# Designing an antibody against an acyl carrier protein

The target is an acyl carrier protein from Lactobacillaceae.

Target sequence: MALSREQIYEKLECEVAKRFEVSKDKIEGDHDFVKEIGADSIDVVELVVEVEDEFDIEIPDEELDSLTTLNKVSDYVYEHQGK

Starting antibody Fv, numbered sequentially along each chain: VH: QVQLQQSGPELVRPGVSVKISCKGSGYPIYVLTEHWVKQSHAKSLEWIGVFWEILKVINYNQKFKGRATMTVDKSSSTAYMELARLTSEDSAIYYCARVYLLPSHNQLNLYWGQGTSVTVSS VL: DIVLTQSPASLAVSLGQRATISCRASESVYKFRRNRLNWFQQKPGQPPKLLISAATNLASGVPARFIGSGSGTDFSLNIHPVEEDDTAMYFCQQTVKVPMTFGGGTKLEIK

In silico complex, binder last:
Amino acid sequence: MALSREQIYEKLECEVAKRFEVSKDKIEGDHDFVKEIGADSIDVVELVVEVEDEFDIEIPDEELDSLTTLNKVSDYVYEHQGK
Amino acid sequence: QVQLQQSGPELVRPGVSVKISCKGSGYPIYVLTEHWVKQSHAKSLEWIGVFWEILKVINYNQKFKGRATMTVDKSSSTAYMELARLTSEDSAIYYCARVYLLPSHNQLNLYWGQGTSVTVSS
Amino acid sequence: DIVLTQSPASLAVSLGQRATISCRASESVYKFRRNRLNWFQQKPGQPPKLLISAATNLASGVPARFIGSGSGTDFSLNIHPVEEDDTAMYFCQQTVKVPMTFGGGTKLEIK
């Protein structure tokens, strides 16, 4: 069952808020997880694993370099959901 | 089984460099971080540096910056640490350690090499 | 740099009793929902082995008699019941700030 881009963004926004202990109203879709939020590589991978599980998708390791913001992760999930 | 195999013991004179290798083997895995750690004969542990795979950045402990050089050859799954201008205080066991993502379990794991003894003789 | 102070430097504990090892950080090691503090065991001639991650999370294959606790700056590792195989050096490590640092170590011996 396919989710809209907005539904995916809202689900991911909740995960980001929870993982990085920020309120949802302070989350910006274009903020870099590493540079602006202060995540390290392990934090990013753990987020990616949660995303893969929640949306039943597979994210190749080479995509990790590009999945640096909430917008980018949302776009990726939207484009790859359902397969 | 994931294994980290380090190069053998080094006996060197003061003032030279040593380059230690750390080769990964086992089931296909994804390296997230590569660490190097020094353990002196007083049993104390000192972190030398980390390579962050996603960031493609190396952070060095300031105590080793300018003397330690970390490199990675991904094609052979081998990491290297070169330590320059050795003194007797550098006599120690040097460990590599890696945080892996295991494809079959989709889990993070931490593995250590067996250690490389470096002895700087007078 | 975050300084980790372990105490005691050594202890000897009777078989079957409780060993308690303390690790105090010079500043908080809490970040993003985790106390980023690890505990390692190191037996002679071996590399360190991860026991506890994130202050309380038991590593795979480690017996439940190893219990980590604490938050912020004050942490402990409890071993109960202590077994003969527990004779080793124990180290805490913080991973919240670069340079990552270790405690000075605690030697545990079984009487």

All structures here are computed, and every change in binding reflects a model's assessment of the predicted interface, not a measurement.

## Mutant 1

What happens on changing light-chain phenylalanine 32 to asparagine, in CDR-L1?

Prediction: The mutant is a poorer predicted binder than the starting design, which remains the running best. Neither has a reliable pose, so contacts cannot explain the difference.

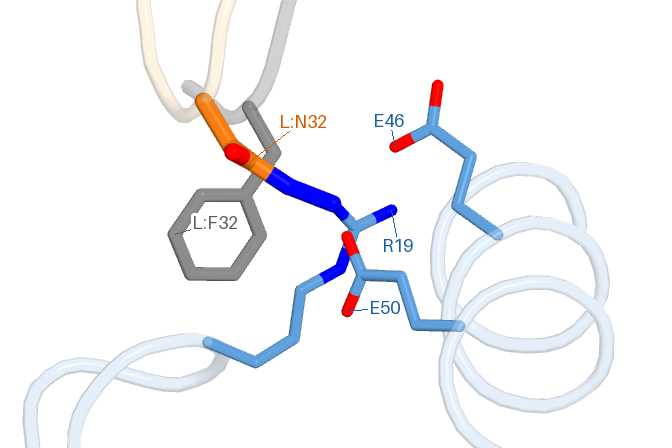
Light-chain phenylalanine 32 to asparagine near target Arg19, Glu46 and Glu50, with the old side chain gray, the new one orange and target residues blue. Each close-up shows one of several predicted models, with close polar atoms joined by dashes; the text follows the consensus of the predictions, so the two can differ.

## Mutant 2

How does heavy-chain threonine 33 to aspartate, in CDR-H1, fare?

Prediction: This is a better predicted binder and becomes the running best. A credible pose emerges, with Asp33 hydrogen bonding to target Ser41. A carboxylate readily accepts a bond from a hydroxyl, which may help locate the antibody.

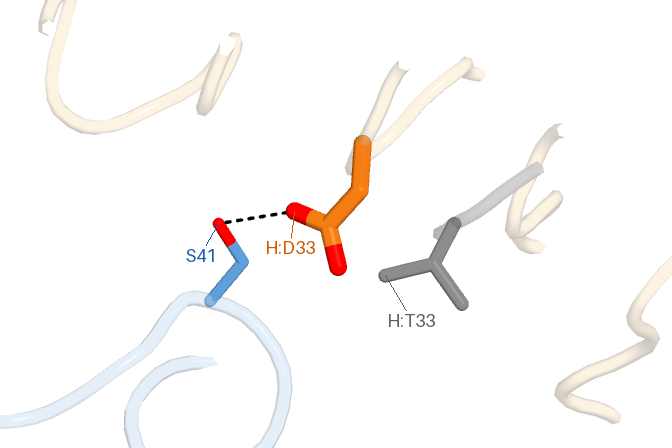
Heavy-chain threonine 33 to aspartate beside target Ser41.

## Mutant 3

What about light-chain phenylalanine 32 to threonine?

Prediction: The result is a poorer predicted binder, and it is dropped. In the running best, Phe32 lies against target Phe20, Ile37, Gly38 and Ala39. With threonine the pose becomes uncertain, perhaps because a small polar side chain cannot cover this largely nonpolar patch.

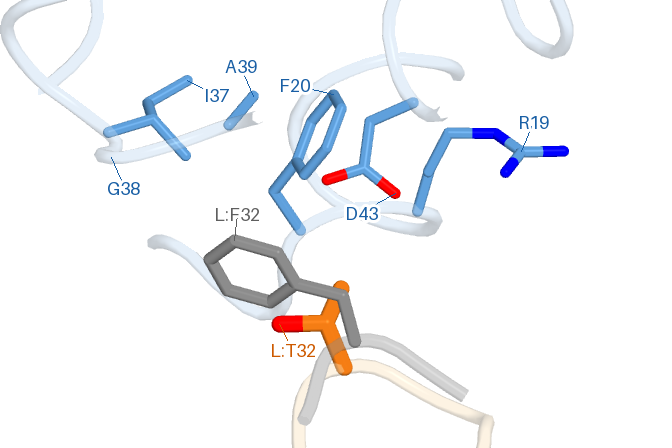
Light-chain phenylalanine 32 to threonine near target Phe20, Ile37, Gly38 and Ala39.

## Mutant 4

What follows from light-chain phenylalanine 32 to methionine with arginine 36 to tyrosine, both in CDR-L1?

Prediction: The pair makes a far poorer predicted binder and is discarded. No dependable pose remains. Methionine lacks the flat ring of Phe32, and neutral tyrosine cannot reproduce the salt bridges from Arg36 to target Asp40 and Asp43. Either loss could be responsible.

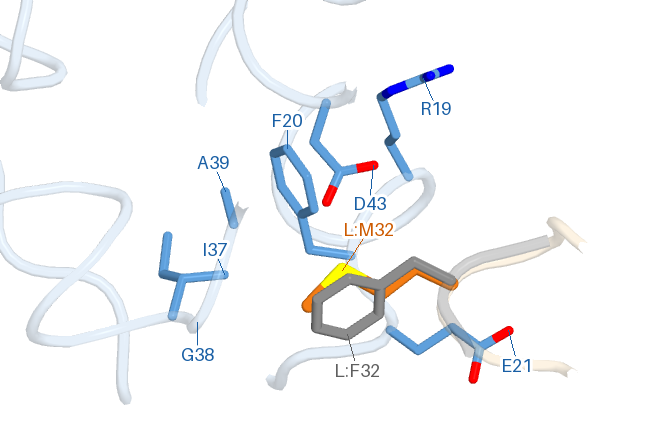
Light-chain phenylalanine 32 to methionine near target Phe20, Ile37 and Asp43.

## Mutant 5

What does heavy-chain valine 57 to tyrosine do in CDR-H2?

Prediction: It gives a better predicted binder, the new running best. Valine has no consistent contact, whereas the longer tyrosine reaches target Val34 and Lys35, whose hydrocarbon portions suit a ring.

Other contacts shift too. Heavy-chain Trp52 gains target Val34 and light-chain Tyr30 hydrogen bonds to target Glu21, while heavy-chain Tyr30 and Leu101 leave target Leu64 and Val45, respectively.

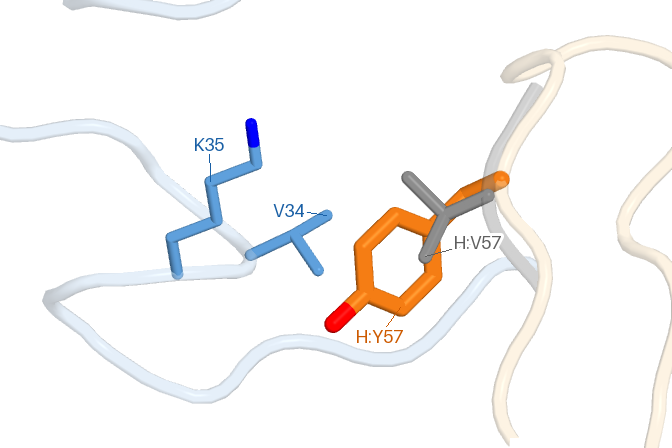
Heavy-chain valine 57 to tyrosine beside target Val34 and Lys35.

## Mutant 6

How does light-chain lysine 31 to serine, in CDR-L1, compare?

Prediction: This mutant is a much poorer predicted binder, so lysine stays. Lys31 hydrogen bonds to the backbone of target Gly38, and with serine the pose is unresolved. Serine may be too short for that bond, and it removes a positive charge facing an acidic protein.

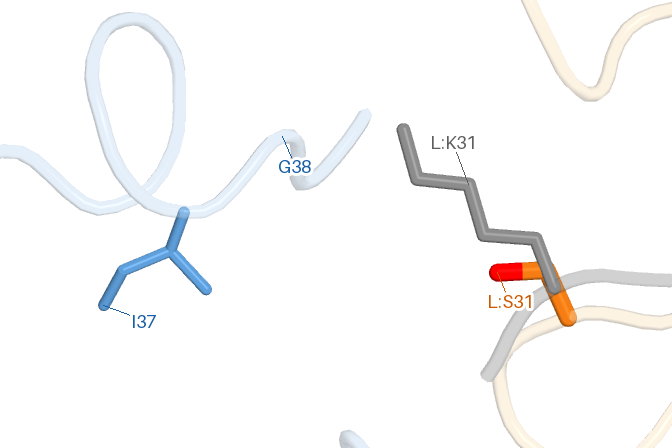
Light-chain lysine 31 to serine near target Ile37 and Gly38.

## Mutant 7

What comes of light-chain phenylalanine 32 to histidine with arginine 34 to phenylalanine, in CDR-L1?

Prediction: A far poorer predicted binder results, and neither replacement is kept. The pose is no longer trustworthy. Histidine offers a more polar ring to the patch at target Phe20 and Ile37. Removing Arg34 ends its possible repulsion with target Arg19 but sacrifices its salt bridge to target Glu46. The two replacements' effects cannot be separated.

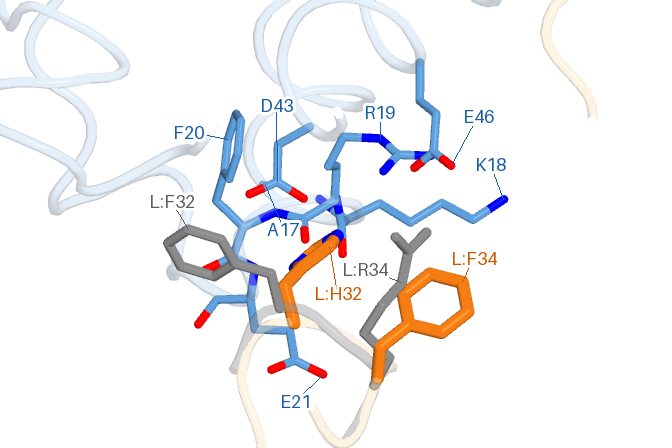
Light-chain phenylalanine 32 to histidine and arginine 34 to phenylalanine near target Arg19, Phe20 and Glu46.

## Mutant 8

And light-chain phenylalanine 32 to tryptophan?

Prediction: Tryptophan makes a poorer predicted binder, so Phe32 stays. The larger ring still meets target Phe20, Ile37 and Gly38, adds Glu21, Ala39 and Asp43, and hydrogen bonds to the Phe20 backbone. Heavy-chain Leu101 also regains target Val45.

However, light-chain Tyr30 and Arg33 lose their packing against target Glu21 and Arg19, respectively. The site may fit phenylalanine closely enough that extra bulk disturbs the loop.

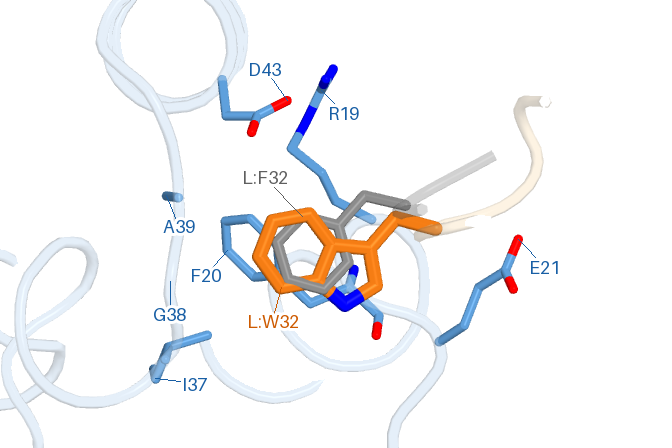
Light-chain phenylalanine 32 to tryptophan among target Phe20, Glu21, Ile37 and Asp43.

## Mutant 9

What happens with heavy-chain tryptophan 52 to methionine in CDR-H2, plus histidine 105 to arginine in CDR-H3?

Prediction: Together they give a better predicted binder and are carried forward. Trp52 rests on target Val34, Asp40 and Ser41, while methionine only grazes Val34 and Ser41. His105 has no stable partner, but arginine lies against target Val49, forms salt bridges with Glu52 and Asp61, and hydrogen bonds to the Ile59 backbone.

Heavy-chain Tyr30 also bonds to target Glu62. Arginine suits this acidic area, but neither replacement can be credited alone.

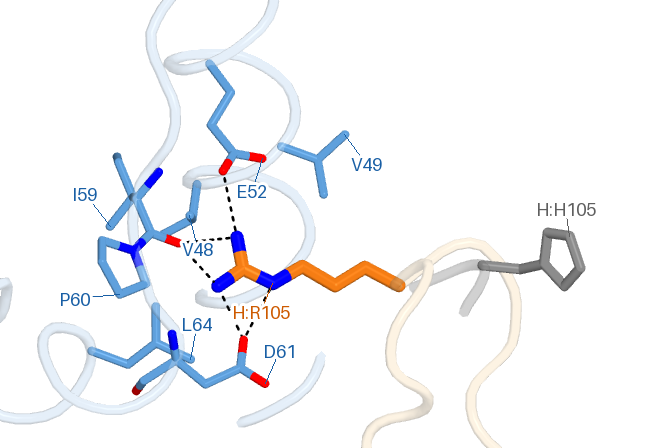
Heavy-chain histidine 105 to arginine near target Val49, Glu52, Ile59 and Asp61.

## Mutant 10

How do heavy-chain isoleucine 54 to proline and leucine 55 to phenylalanine fare in CDR-H2?

Prediction: The mutant is a better predicted binder and takes over as the running best. Position 54 trades target Leu64 for Asp65. Leu55 touches target Ser41 and Val44, whereas phenylalanine spans Val34, Val44, Asp65 and Thr68. The broad ring may cover the valines better, and proline may stiffen the loop.

Nearby, heavy-chain Tyr57 gains a hydrogen bond to target Asp32, while heavy-chain Lys56 loses its salt bridge to target Asp65.

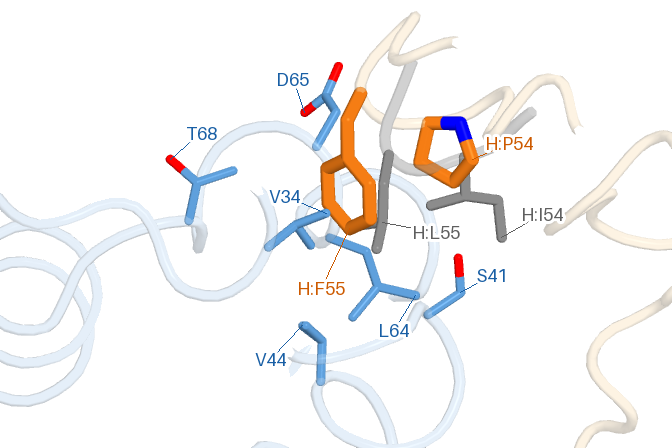
Heavy-chain isoleucine 54 to proline and leucine 55 to phenylalanine near target Val34, Val44, Asp65 and Thr68.

## Mutant 11

What is the effect of heavy-chain proline 103 to aspartate, in CDR-H3?

Prediction: Predicted binding is about the same, and the running best stands. Neither residue makes lasting contact with the target, which probably explains why the added charge matters little.

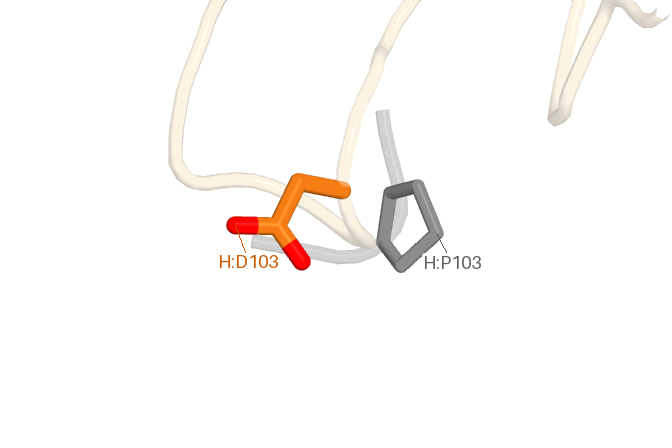
Heavy-chain proline 103 to aspartate, with no target residue close enough to draw.

## Mutant 12

What about heavy-chain tyrosine 30 to isoleucine in CDR-H1, together with proline 103 to serine?

Prediction: This combination is a poorer predicted binder and is set aside. Tyr30 touches target Asp61 and Leu64 and hydrogen bonds to the Asp61 backbone. Isoleucine, shorter and without a hydroxyl, keeps only the packing against Asp61, which Ser103 also brushes. CDR-H2 loses contacts with target Asp32 and Asp65.

Since position 103 tolerates aspartate, losing tyrosine is the likelier cause, though it is not tested alone.

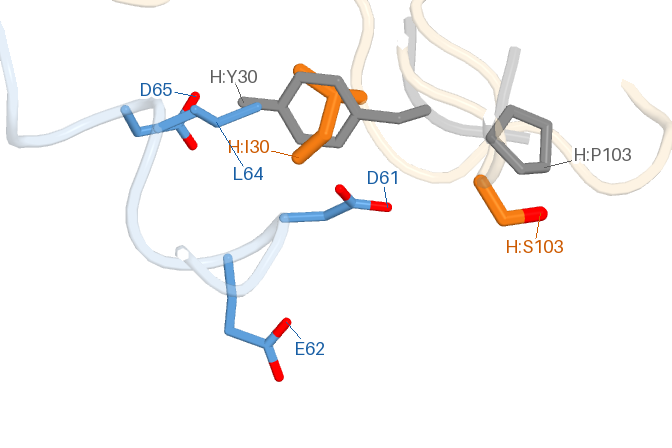
Heavy-chain tyrosine 30 to isoleucine and proline 103 to serine near target Asp61 and Leu64.

## Mutant 13

How does light-chain arginine 33 to glycine, in CDR-L1, turn out?

Prediction: The mutant is a comparable predicted binder and is not adopted. Arg33 forms a salt bridge with target Glu50 but also presses against the like-charged target Arg19. Glycine gives up both while keeping the backbone hydrogen bond to target Glu21. The lost attraction and repulsion may roughly cancel.

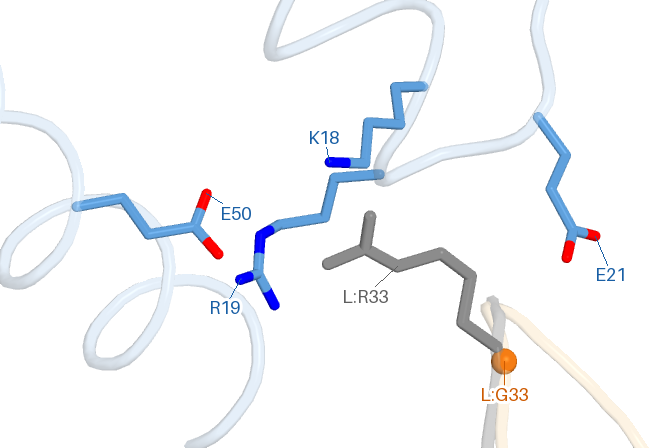
Light-chain arginine 33 to glycine near target Arg19, Glu21 and Glu50.

## Mutant 14

What follows from heavy-chain aspartate 33 to serine with tyrosine 57 to histidine?

Prediction: These make a far poorer predicted binder, leaving the running best in place. Ser33 only skims target Ser41, without aspartate's hydrogen bond. His57 retains target Val34 and Lys35 but loses both the packing and the hydrogen bond with Asp32. Mutant 2 suggests that removing Asp33 is costly, although histidine may share the blame.

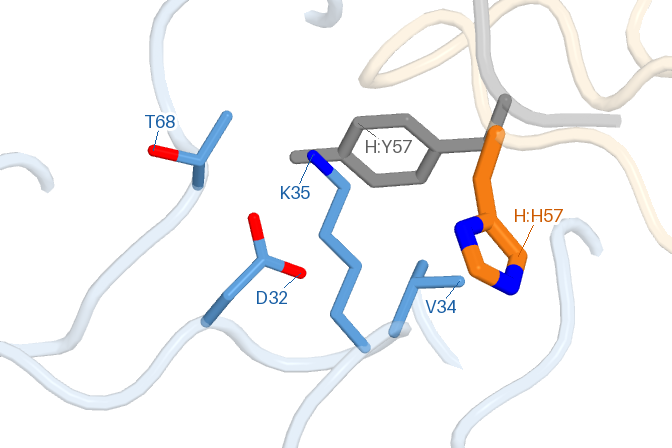
Heavy-chain tyrosine 57 to histidine near target Asp32, Val34 and Lys35.

## Mutant 15

What happens with heavy-chain tyrosine 57 to glutamate plus light-chain arginine 33 to serine?

Prediction: Predicted binding is essentially unchanged, and neither replacement is retained. Glu57 loses target Asp32 but still lies against Val34 and Lys35, adding a salt bridge to the lysine that may compensate. Light-chain Ser33 gives up target Arg19 and Glu50, keeps the backbone bond to Glu21 and adds another through its side chain.

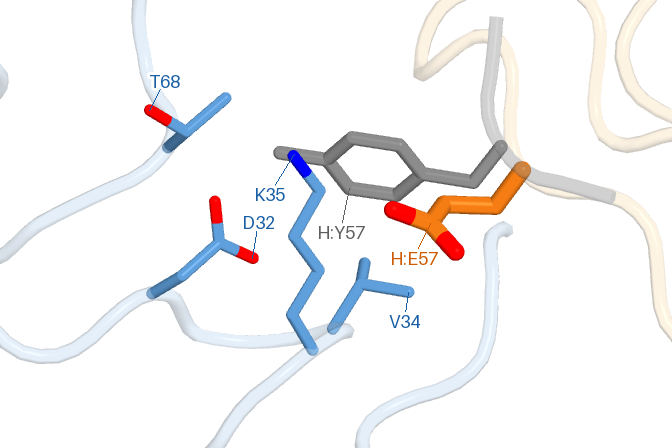
Heavy-chain tyrosine 57 to glutamate near target Asp32, Val34 and Lys35.

## Mutant 16

What comes of heavy-chain lysine 56 to aspartate in CDR-H2, with light-chain valine 98 to tyrosine and methionine 100 to tyrosine in CDR-L3?

Prediction: The mutant is a better predicted binder, and all three replacements enter the running best. None of the old residues holds the target steadily, nor does either tyrosine. Asp56 just brushes target Lys35, whose charge it complements.

Heavy-chain Met52 shifts from target Val34 to Asp40, and heavy-chain Phe55 from target Asp65 to Ser41, while heavy-chain Tyr57 loses its bond to target Asp32. These contacts do not clearly explain the gain.

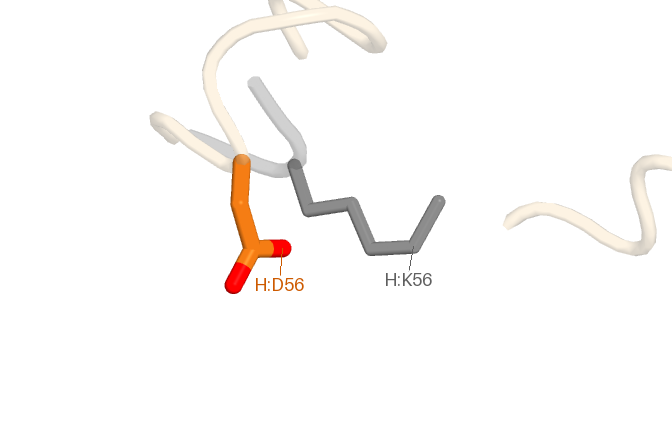
Heavy-chain lysine 56 to aspartate, with no target residue close enough to draw.

## Mutant 17

How do heavy-chain glutamate 53 to isoleucine in CDR-H2 and valine 99 to leucine in CDR-H3 compare?

Prediction: They yield a better predicted binder, which becomes the running best. Val99 scarcely reaches target Ile42, whereas the longer leucine settles against it. Position 53 has no consistent contact either way. Closer hydrophobic packing may help, as may shedding a negative charge against an acidic target.

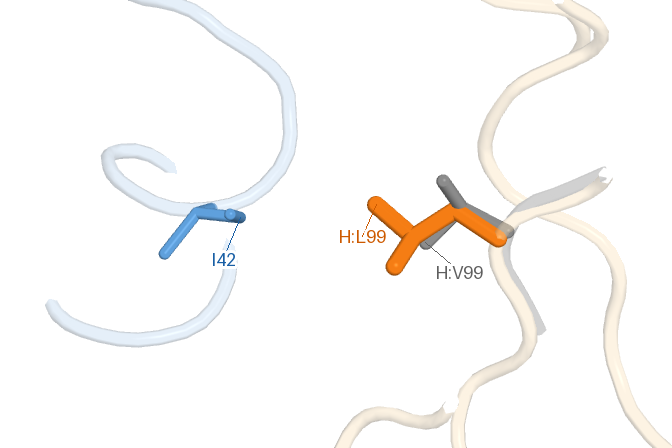
Heavy-chain valine 99 to leucine beside target Ile42.

## Mutant 18

What does heavy-chain arginine 105 to glycine do?

Prediction: This is a similar predicted binder, so Arg105 stays. Its salt bridge to target Glu52 disappears and glycine makes no stable contact, but neighbouring heavy-chain Asn106 now meets target Val49. The bridge seems dispensable here, a caution against crediting arginine alone for mutant 9.

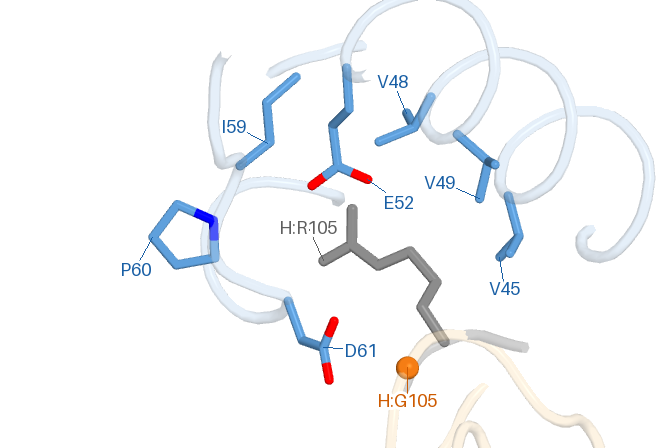
Heavy-chain arginine 105 to glycine near target Val49, Glu52 and Asp61.

## The best design

Mutant 17 is the best overall. It carries the replacements from mutants 2, 5, 9, 10, 16 and 17, has a confidently modelled interface, and is a far better predicted binder than the starting design.

Final sequence: VH: QVQLQQSGPELVRPGVSVKISCKGSGYPIYVLDEHWVKQSHAKSLEWIGVFMIPFDYINYNQKFKGRATMTVDKSSSTAYMELARLTSEDSAIYYCARLYLLPSRNQLNLYWGQGTSVTVSS VL: DIVLTQSPASLAVSLGQRATISCRASESVYKFRRNRLNWFQQKPGQPPKLLISAATNLASGVPARFIGSGSGTDFSLNIHPVEEDDTAMYFCQQTVKYPYTFGGGTKLEIK

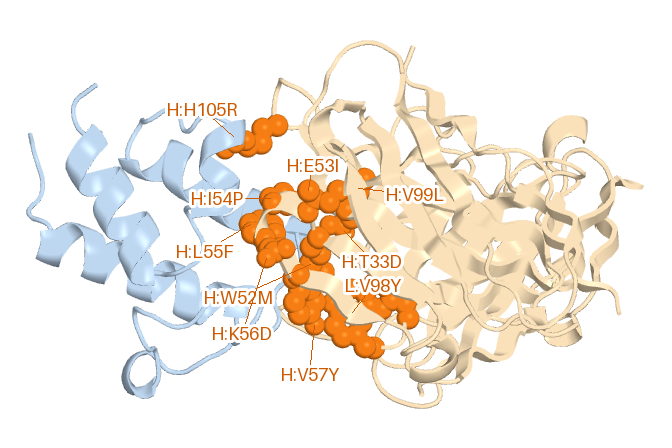
The final complex, with the target pale blue, the antibody pale orange and side chains that differ from the start as orange spheres.

## What this target wants

On the light chain, the predictions favor an intact CDR-L1. Lys31 reaches the backbone of target Gly38, and Phe32 covers target Phe20 and Ile37 through Ala39. Arg34 pairs with target Glu46, and Arg36 with target Asp40 and Asp43, though neither arginine is tested alone.

On the heavy chain, they favor Asp33 as a hydrogen bond acceptor for target Ser41, surrounded by nonpolar packing: Leu99 and Leu108 on target Ile42, Leu32 and Leu101 on target Val45, and Phe55 on target Val34 and Val44. Tyr30 offers a ring and hydroxyl to the region around target Asp61 and Leu64. Position 57 appears to need enough reach to meet target Val34, as tyrosine has.

Light-chain position 33 and heavy-chain positions 103 and 105 look more forgiving. The predictions argue against shortening light-chain Lys31, giving up heavy-chain Asp33 or Tyr30, or replacing light-chain Phe32, even with a larger ring that touches more of the target.